# Fitting a nanobody to the Clp protease proteolytic subunit

The nanobody studied here covers a patch of helices and adjoining loops on the ATP-dependent Clp protease proteolytic subunit, a surface of mixed polar and hydrophobic character. Every structure and outcome below is computed, and none is measured.

Target sequence: MTTNTISIPYVLERSSEGERSYDLASRMMQDRIIMIDHQFDEAMAHVVKMQLMYLDARSNNPISIYISSPGGSVHDGLGIRDVIGNCRSPIKTIVMGYAASMGCYLQSVCGTSGQRLAGQNAYIMAHQVSSGTKGLVTDQEIALNHTKSLNKLLTSQIAAAVGVTHEQFLFDCDRDLWLNAEEALNYGELGFIDGILVGERNDKGQYKVKRRGGSFDWV

Starting nanobody: EVQLVESGGGLVQPGGSLRLSCAASRFLSDSFKLYWVRQAPGKGLEWVSEISLLNGFTKYPDSVKGRFTISRDNAKNTLYLQMNSLRPEDTAVYYCAAINLPTLSDAGVEGRYYRGQGTLVTVSS

Predicted starting complex, target first:
């Protein structure tokens, strides 16, 4: 079976000491940009945690995390959350595409206040934790109880971050809750996002952001 | 349940200083993140500072970095915002807010968002 793949291109940069070649992802890290555009798994989380620690050690300027993800492993996502919690740098979370499940969690819970952003065509999807179990009945009960504890924790944290009661959030996401950018901005008292990028730039290179209530500012 | 009450707003000339206070009705655990937001006339809410109670790390947007300082007095359950070198564009209603994001070890603790009613700061000659 043959699959199509897209190679990450290299870019060439010149200095007084010659030329350096970078893969594009490494070059974007020089601008403090991290891409999370895959399912959450151990390999993705490993790289993202190292990127965060590296950038935060070098300066406290904002780190931008662009998200387009279906979610995935809860524990890998929680590991990223803990690394973010230990960062001195402000964390911008920016959805370009969609942020579902643990992607929604990262977007809404882990971004610095006021810096949870999305593109105009972005989607957010919230749902409760799902899992399957196998093995002895006793082992299945243990796994289920753990999943229930994770679900309660994650939904409680999302509810707090978006400004609704935990009970209301559980009701709203009893099935998959899909929100476009405007709906995500206006959900609850705080929203899943703090602003929508509207494409204009000012003289300082900042992007124009639509805030809830219809006001605009620059980030 | 937590109640937040801001105080310390008022009229100040450009270049002046003010210290805002935010009293919490009870002790806030390490799982809380506290922050200040402001709303200028005709504008939306703008984040102006954040402090994590877990590690004490503070964060600021460029618009106030170097001029504003967030701090906390655990003994008095009080959050502060020291505002120096004030400018007319700092005129706004300032709100303190708290988000409780419990960890797995905080079994039974429900996450919650709280915001005070605000205090007005006017910077004008």
């Amino acid at each position: 079976m043959t699959t199509n793949t897209i190679s990450i291109p290299y870019v060439l940069e010149r200095s007084s000491e010659g030329e350096r070649s970078y893969d594009l992802a490494s070059r974007m890290m020089q601008d403090r940009i991290i891409m999370i555009d895959h399912q959450f798994d151990e390999a993705m989380a490993h790289v993202v945690k190292m990127q965060l620690m590296y950038l935060d050690a070098r300066s406290n300027n904002p780190i931008s995390i662009y998200i387009s993800s279906p979610g995935g492993s809860v524990h890998d996502g929680l590991g990223i959350r803990d690394v973010i919690g230990n960062c001195r740098s402000p964390i911008k979370t920016i959805v370009m595409g969609y942020a579902a499940s643990m992607g929604c969690y990262l977007q809404s819970v882990c971004g610095t206040s006021g810096q949870r952003l999305a593109g105009q065509n972005a989607y957010i999807m919230a749902h409760q934790v799902s899992s399957g179990t196998k093995g002895l009945v006793t082992d299945q009960e243990i796994a289920l109880n753990h999943t229930k504890s994770l679900n309660k924790l994650l939904t409680s944290q999302i509810a707090a971050a978006v400004g609704v009661t935990h009970e209301q959030f559980l009701f709203d996401c009893d099935r998959d809750l899909w929100l476009n950018a405007e709906e995500a901005l206006n959900y609850g008292e705080l929203g899943f996002i703090d602003g929508i990028l509207v494409g204009e730039r000012n003289d300082k290179g900042q992007y124009k952001v639509k805030r809830r209530g219809g006001s605009f500012d620059w980030v | 349940e937590v109640q937040l009450v801001e105080s310390g707003g008022g009229l100040v000339q450009p270049g002046g200083s003010l210290r805002l206070s935010c009293a919490a009705s009870r002790f806030l655990s390490d799982s809380f993140k506290l922050y200040w937001v402001r709303q200028a006339p005709g504008k939306g809410l703008e984040w102006v500072s954040e402090i994590s109670l877990l590690n004490g790390f503070t964060k600021y947007p460029d618009s106030v970095k170097g001029r504003f300082t967030i701090s906390r007095d655990n003994a008095k359950n009080t959050l502060y915002l020291q505002m120096n070198s004030l400018r007319p564009e700092d005129t706004a209603v300032y709100y303190c807010a708290a988000i409780n994001l419990p960890t797995l070890s905080d079994a039974g603790v429900e996450g919650r968002y709280y915001r005070g009613q605000g205090t007005l700061v006017t910077v004008s000659s």

Numbering runs sequentially along each chain, without an antibody scheme. Mutations are always in the binder, and each variant is compared with the baseline, the best design so far.

## Valine 109 to methionine, tyrosine 113 to phenylalanine

In CDR3, Val109 grazes target Ser156, while Tyr113 rests against target Glu189 and Leu190. What follows from lengthening the first and removing the second's hydroxyl?

Prediction: Binding is expected to stay about the same, so the baseline stands. Met109 finds no lasting contact, and Phe113 keeps both partners, suggesting that the ring suffices for this packing.

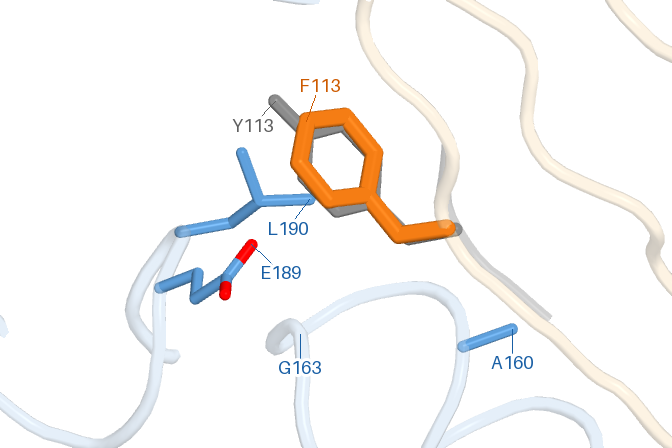
Tyrosine 113 to phenylalanine near target Glu189 and Leu190, with the old side chain gray, the new one orange and target residues blue. These views use one predicted model apiece and draw its polar contacts as dashes; the discussion ignores those that don't recur across predictions.

## Glutamate 50 to leucine, tyrosine 113 to leucine

CDR2's Glu50 hydrogen-bonds to the backbone and side chain of target Ser113, and binder Tyr113 lies against target Glu189 and Leu190. Can leucines replace both?

Prediction: This variant is far less likely to bind, by the model. It has no reliable placement on the target. Leucine's side chain cannot form glutamate's hydrogen bonds, but the lost aromatic ring may also matter.

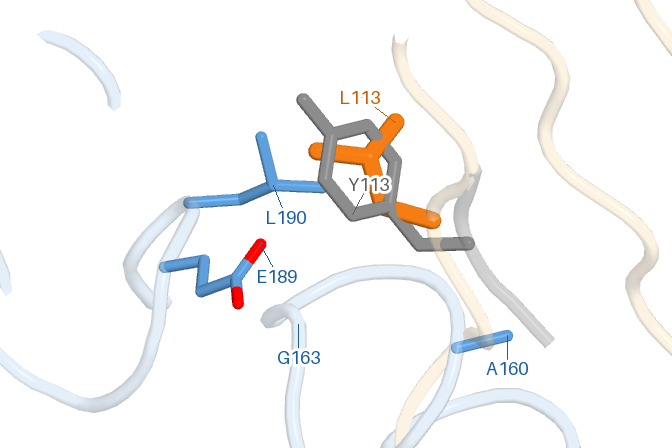
Tyrosine 113 to leucine, overlaid on the baseline pose near target Glu189 and Leu190.

## Asparagine 100 to histidine, proline 102 to glutamine

In CDR3, Asn100 brushes target Ala160, and the Pro102 backbone hydrogen-bonds to target Gln157. How do histidine and glutamine compare?

Prediction: The pair is predicted to weaken binding greatly. The contacts do not explain this: His100 still brushes target Ala160, while Gln102 keeps the backbone bond and adds a hydrogen bond to target Ser156. Proline's rigidity may help shape the loop.

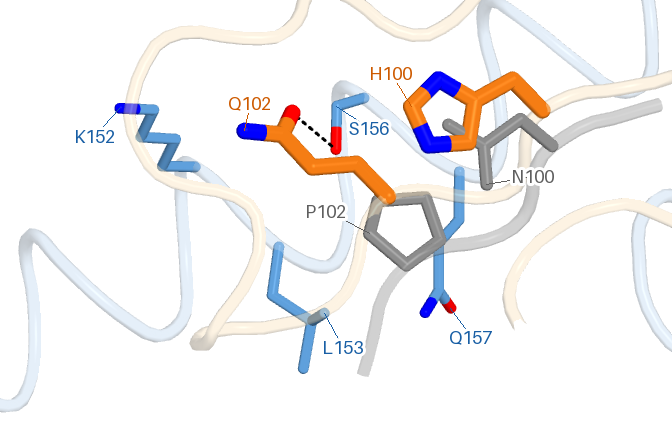
Asparagine 100 to histidine and proline 102 to glutamine, with target Ser156 and Gln157.

## Phenylalanine 57 to tyrosine, leucine 101 to tryptophan

CDR2's Phe57 lies along target Asn86, Cys87 and Arg88, while CDR3's Leu101 meets target Val109 and Gln157. What do larger side chains do?

Prediction: The variant is expected to be a weaker binder. Trp101 adds target Ala161, but Tyr57 loses target Cys87, and binder Glu50 loses both bonds to target Ser113. The added bulk may shift the fit.

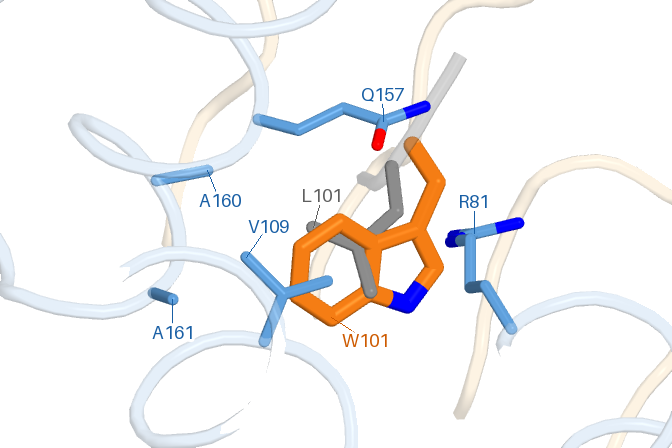
Leucine 101 to tryptophan near target Val109, Gln157 and Ala161.

## Lysine 59 to histidine

CDR2's Lys59 runs along the target loop of Arg88, Ser89 and Pro90. How does a compact ring fare there?

Prediction: Histidine is predicted to strengthen binding and enters the baseline. It hydrogen-bonds to the backbone of target Arg88 and sits against target Pro90 and Thr112. A ring offering both packing and a polar nitrogen plausibly suits this loop.

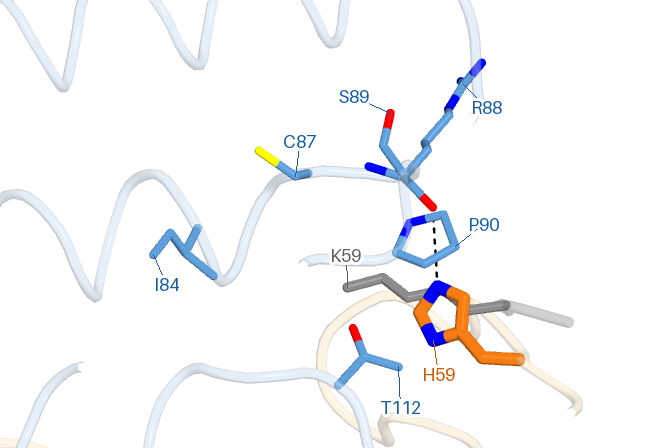
Lysine 59 to histidine near target Arg88, Pro90 and Thr112.

## Leucine 54 to threonine, asparagine 55 to serine, isoleucine 99 to tyrosine, proline 102 to arginine

In CDR2, Leu54 has no stable partner, and Asn55 hydrogen-bonds to the backbone of target Gly85. In CDR3, Ile99 meets target Ala160, and Pro102 contacts target Leu153 and Gln157. What if all four change?

Prediction: The model makes binding far less likely. No dependable binding arrangement emerges, so the cause cannot be assigned to one mutation.

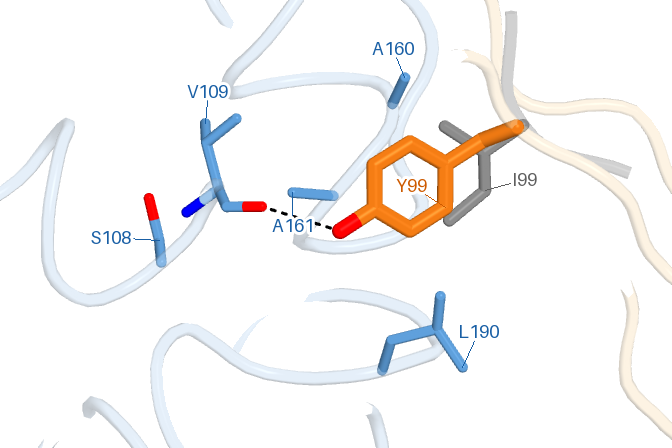
Isoleucine 99 to tyrosine, with target Ala160, Ala161 and Leu190.

## Histidine 59 to lysine, threonine 103 to tyrosine, valine 109 to alanine, glutamate 110 to leucine

His59 bonds to the backbone of target Arg88. In CDR3, Thr103 grazes target Leu153, Val109 lacks a steady partner, and Glu110 forms a salt bridge with target Lys152 and a hydrogen bond with target His166. What comes of replacing them together?

Prediction: The result is expected to be a stronger binder and becomes the baseline. Tyr103 leans on target Arg81, Leu110 packs against target Lys152 and Ser156, and Ala109 skims target Leu153. Lys59 lacks histidine's bond. Packing may outweigh the lost polar contacts, though no mutation is isolated.

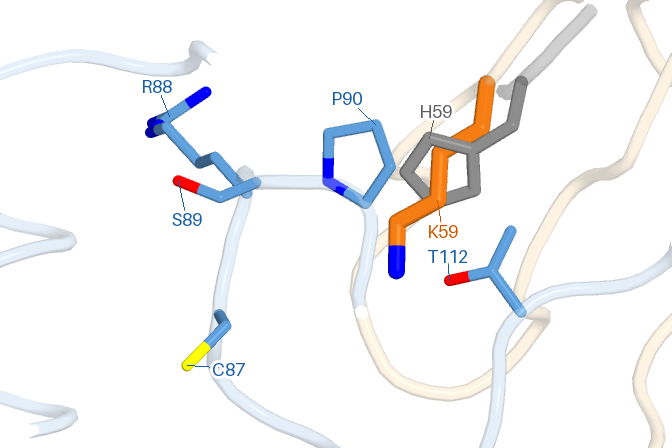
Histidine 59 to lysine near target Arg88, Pro90 and Thr112.

## Asparagine 55 to arginine

Asn55 hydrogen-bonds to the backbone of target Gly85. What does a long, charged side chain do here?

Prediction: Arginine is predicted to weaken binding sharply. It trades that bond for packing and a hydrogen bond with target Asn86, suggesting that the short amide's backbone contact is worth more.

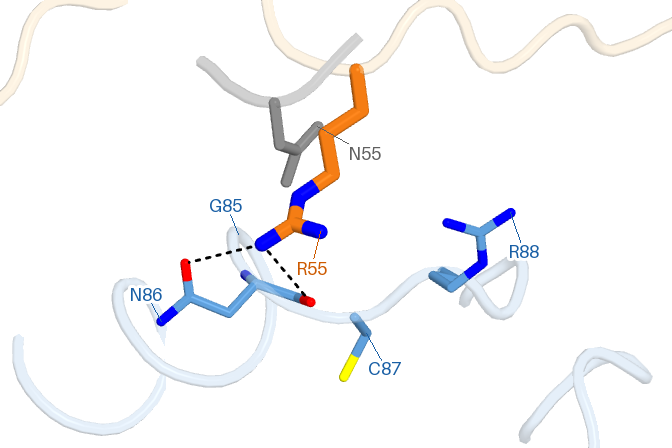
Asparagine 55 to arginine near target Gly85 and Asn86.

## Leucine 110 to aspartate

Leu110 rests against target Lys152 and Ser156. How does a negative charge beside that lysine compare?

Prediction: A weaker binder is expected. Asp110 forms a salt bridge with target Lys152 but gives up the packing, which the charge pair apparently cannot repay.

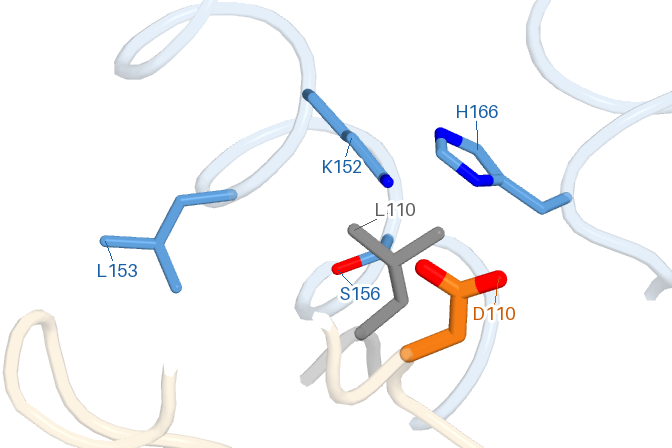
Leucine 110 to aspartate near target Lys152 and Ser156.

## Lysine 59 to histidine, with Tyr103 and Leu110 present

Lys59 now touches target Pro90 and Thr112. What does histidine do in this baseline?

Prediction: Modelled binding is essentially unchanged, and lysine stays. His59 keeps both contacts but makes no bond to target Arg88, which may explain why the earlier gain does not recur.

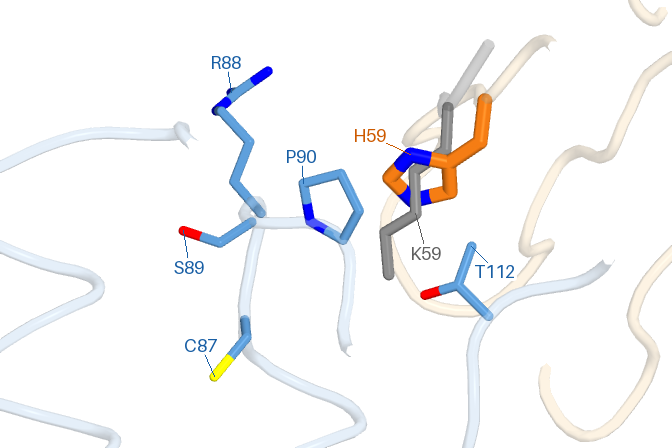
Lysine 59 to histidine beside target Pro90 and Thr112.

## Tyrosine 35 to phenylalanine

CDR1's Tyr35 only skims target Ser113. Does its hydroxyl matter?

Prediction: By the model, the variant is about as likely to bind, so the baseline holds. Phe35 makes the same faint contact, implying that the hydroxyl contributes little.

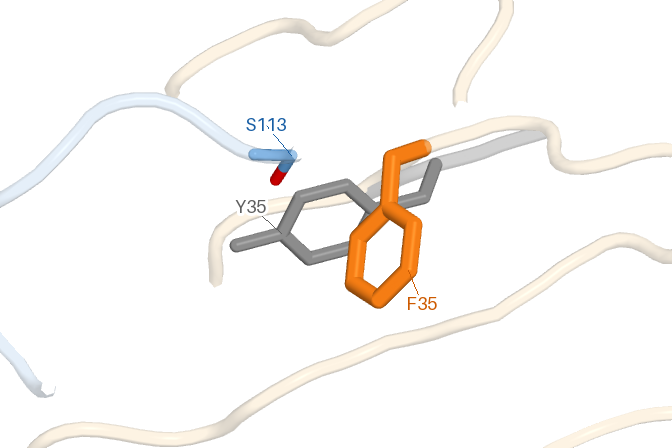
Tyrosine 35 to phenylalanine near target Ser113.

## Phenylalanine 57 to valine

Phe57 covers target Cys87 and Arg88. What happens with a smaller hydrophobic residue?

Prediction: Valine is predicted to weaken binding. It retains target Arg88 but loses Cys87, as tyrosine does, so phenylalanine seems the closer fit to this loop.

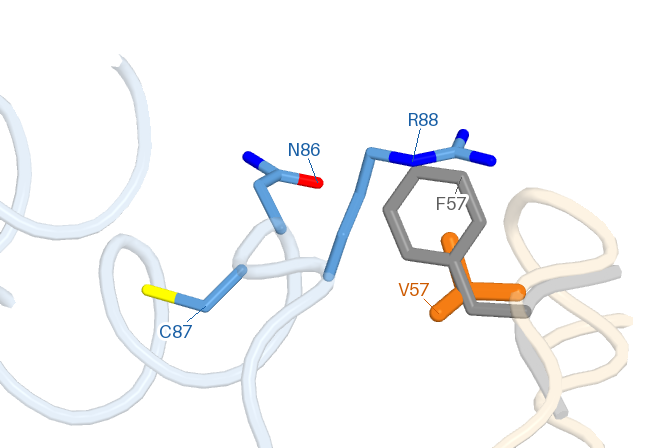
Phenylalanine 57 to valine near target Cys87 and Arg88.

## Tyrosine 35 to threonine, lysine 59 to histidine

Tyr35 grazes target Ser113, and Lys59 meets target Pro90 and Thr112. What if the first shrinks while the second becomes histidine?

Prediction: This variant is more likely to bind, by the model, and becomes the baseline. Thr35 has no steady contact, while His59 keeps the packing and bonds to the backbone of target Arg88. Since histidine alone changes little in this background, threonine may help indirectly by letting it settle.

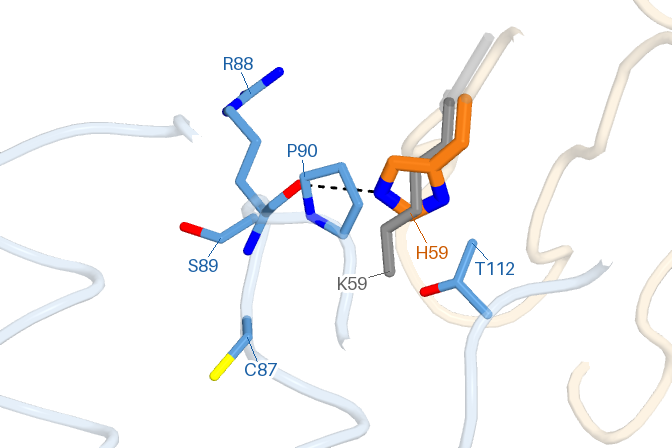
Lysine 59 to histidine among target Arg88, Pro90 and Thr112.

## Leucine 54 to alanine, histidine 59 to lysine, tyrosine 103 to threonine, leucine 110 to glutamate

Leu54 brushes target Gly85, His59 bonds to target Arg88, Tyr103 meets target Arg81, and Leu110 covers target Lys152 and Ser156. What follows from trimming the first and restoring the starting residues at the others?

Prediction: The variant is expected to be a weaker binder. Lys59 packs along the target loop without the hydrogen bond, Thr103 and Glu110 make only glancing contacts, and Ala54 has no steady one. These losses may add up.

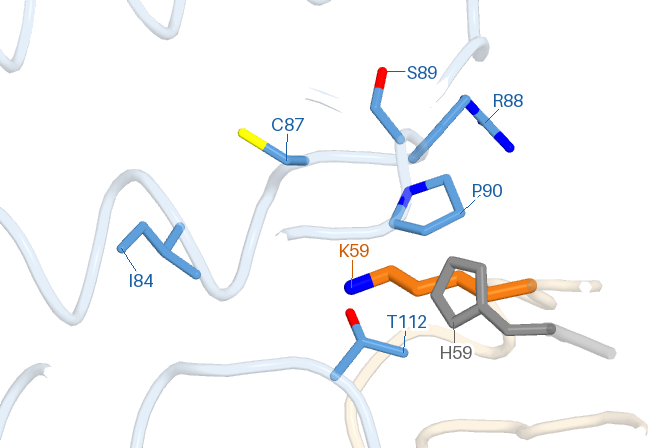
Histidine 59 to lysine beside target Arg88, Ser89 and Pro90.

## What this target wants from a binder

The best design carries tyrosine 35 to threonine, lysine 59 to histidine, threonine 103 to tyrosine, valine 109 to alanine and glutamate 110 to leucine. It is expected to be a far stronger binder than the starting nanobody.

Final nanobody: EVQLVESGGGLVQPGGSLRLSCAASRFLSDSFKLTWVRQAPGKGLEWVSEISLLNGFTHYPDSVKGRFTISRDNAKNTLYLQMNSLRPEDTAVYYCAAINLPYLSDAGALGRYYRGQGTLVTVSS

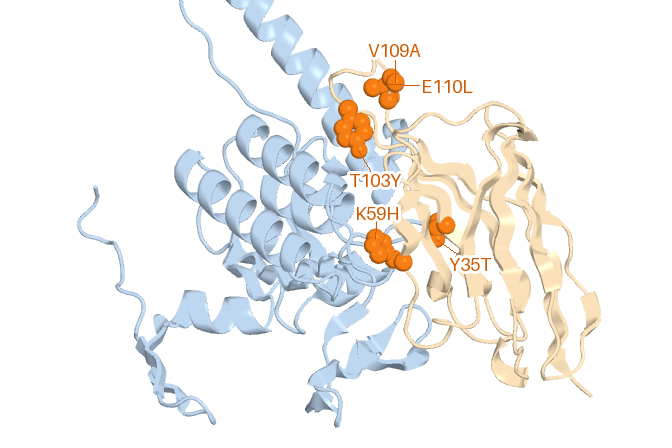
The final complex, with the target pale blue, the binder pale orange and side chains that differ from the start as orange spheres.

In CDR2, the predictions favor polar side chains that reach the target's backbone: binder Glu50 to target Ser113, Asn55 to target Gly85, and His59, paired with Thr35 in CDR1, to target Arg88. Phenylalanine at binder position 57 supplies packing alongside them.

In CDR3, they favor leucine over aspartate at 110, against target Lys152 and Ser156. Support for binder Leu101, Pro102, Tyr103 and an aromatic ring at 113 is less direct, since it comes from combined mutations.

The predictions argue against arginine at 55, valine at 57, and combinations that replace binder Glu50 or Pro102. A new hydrogen bond or salt bridge is best weighed against the contacts and loop shape it may displace.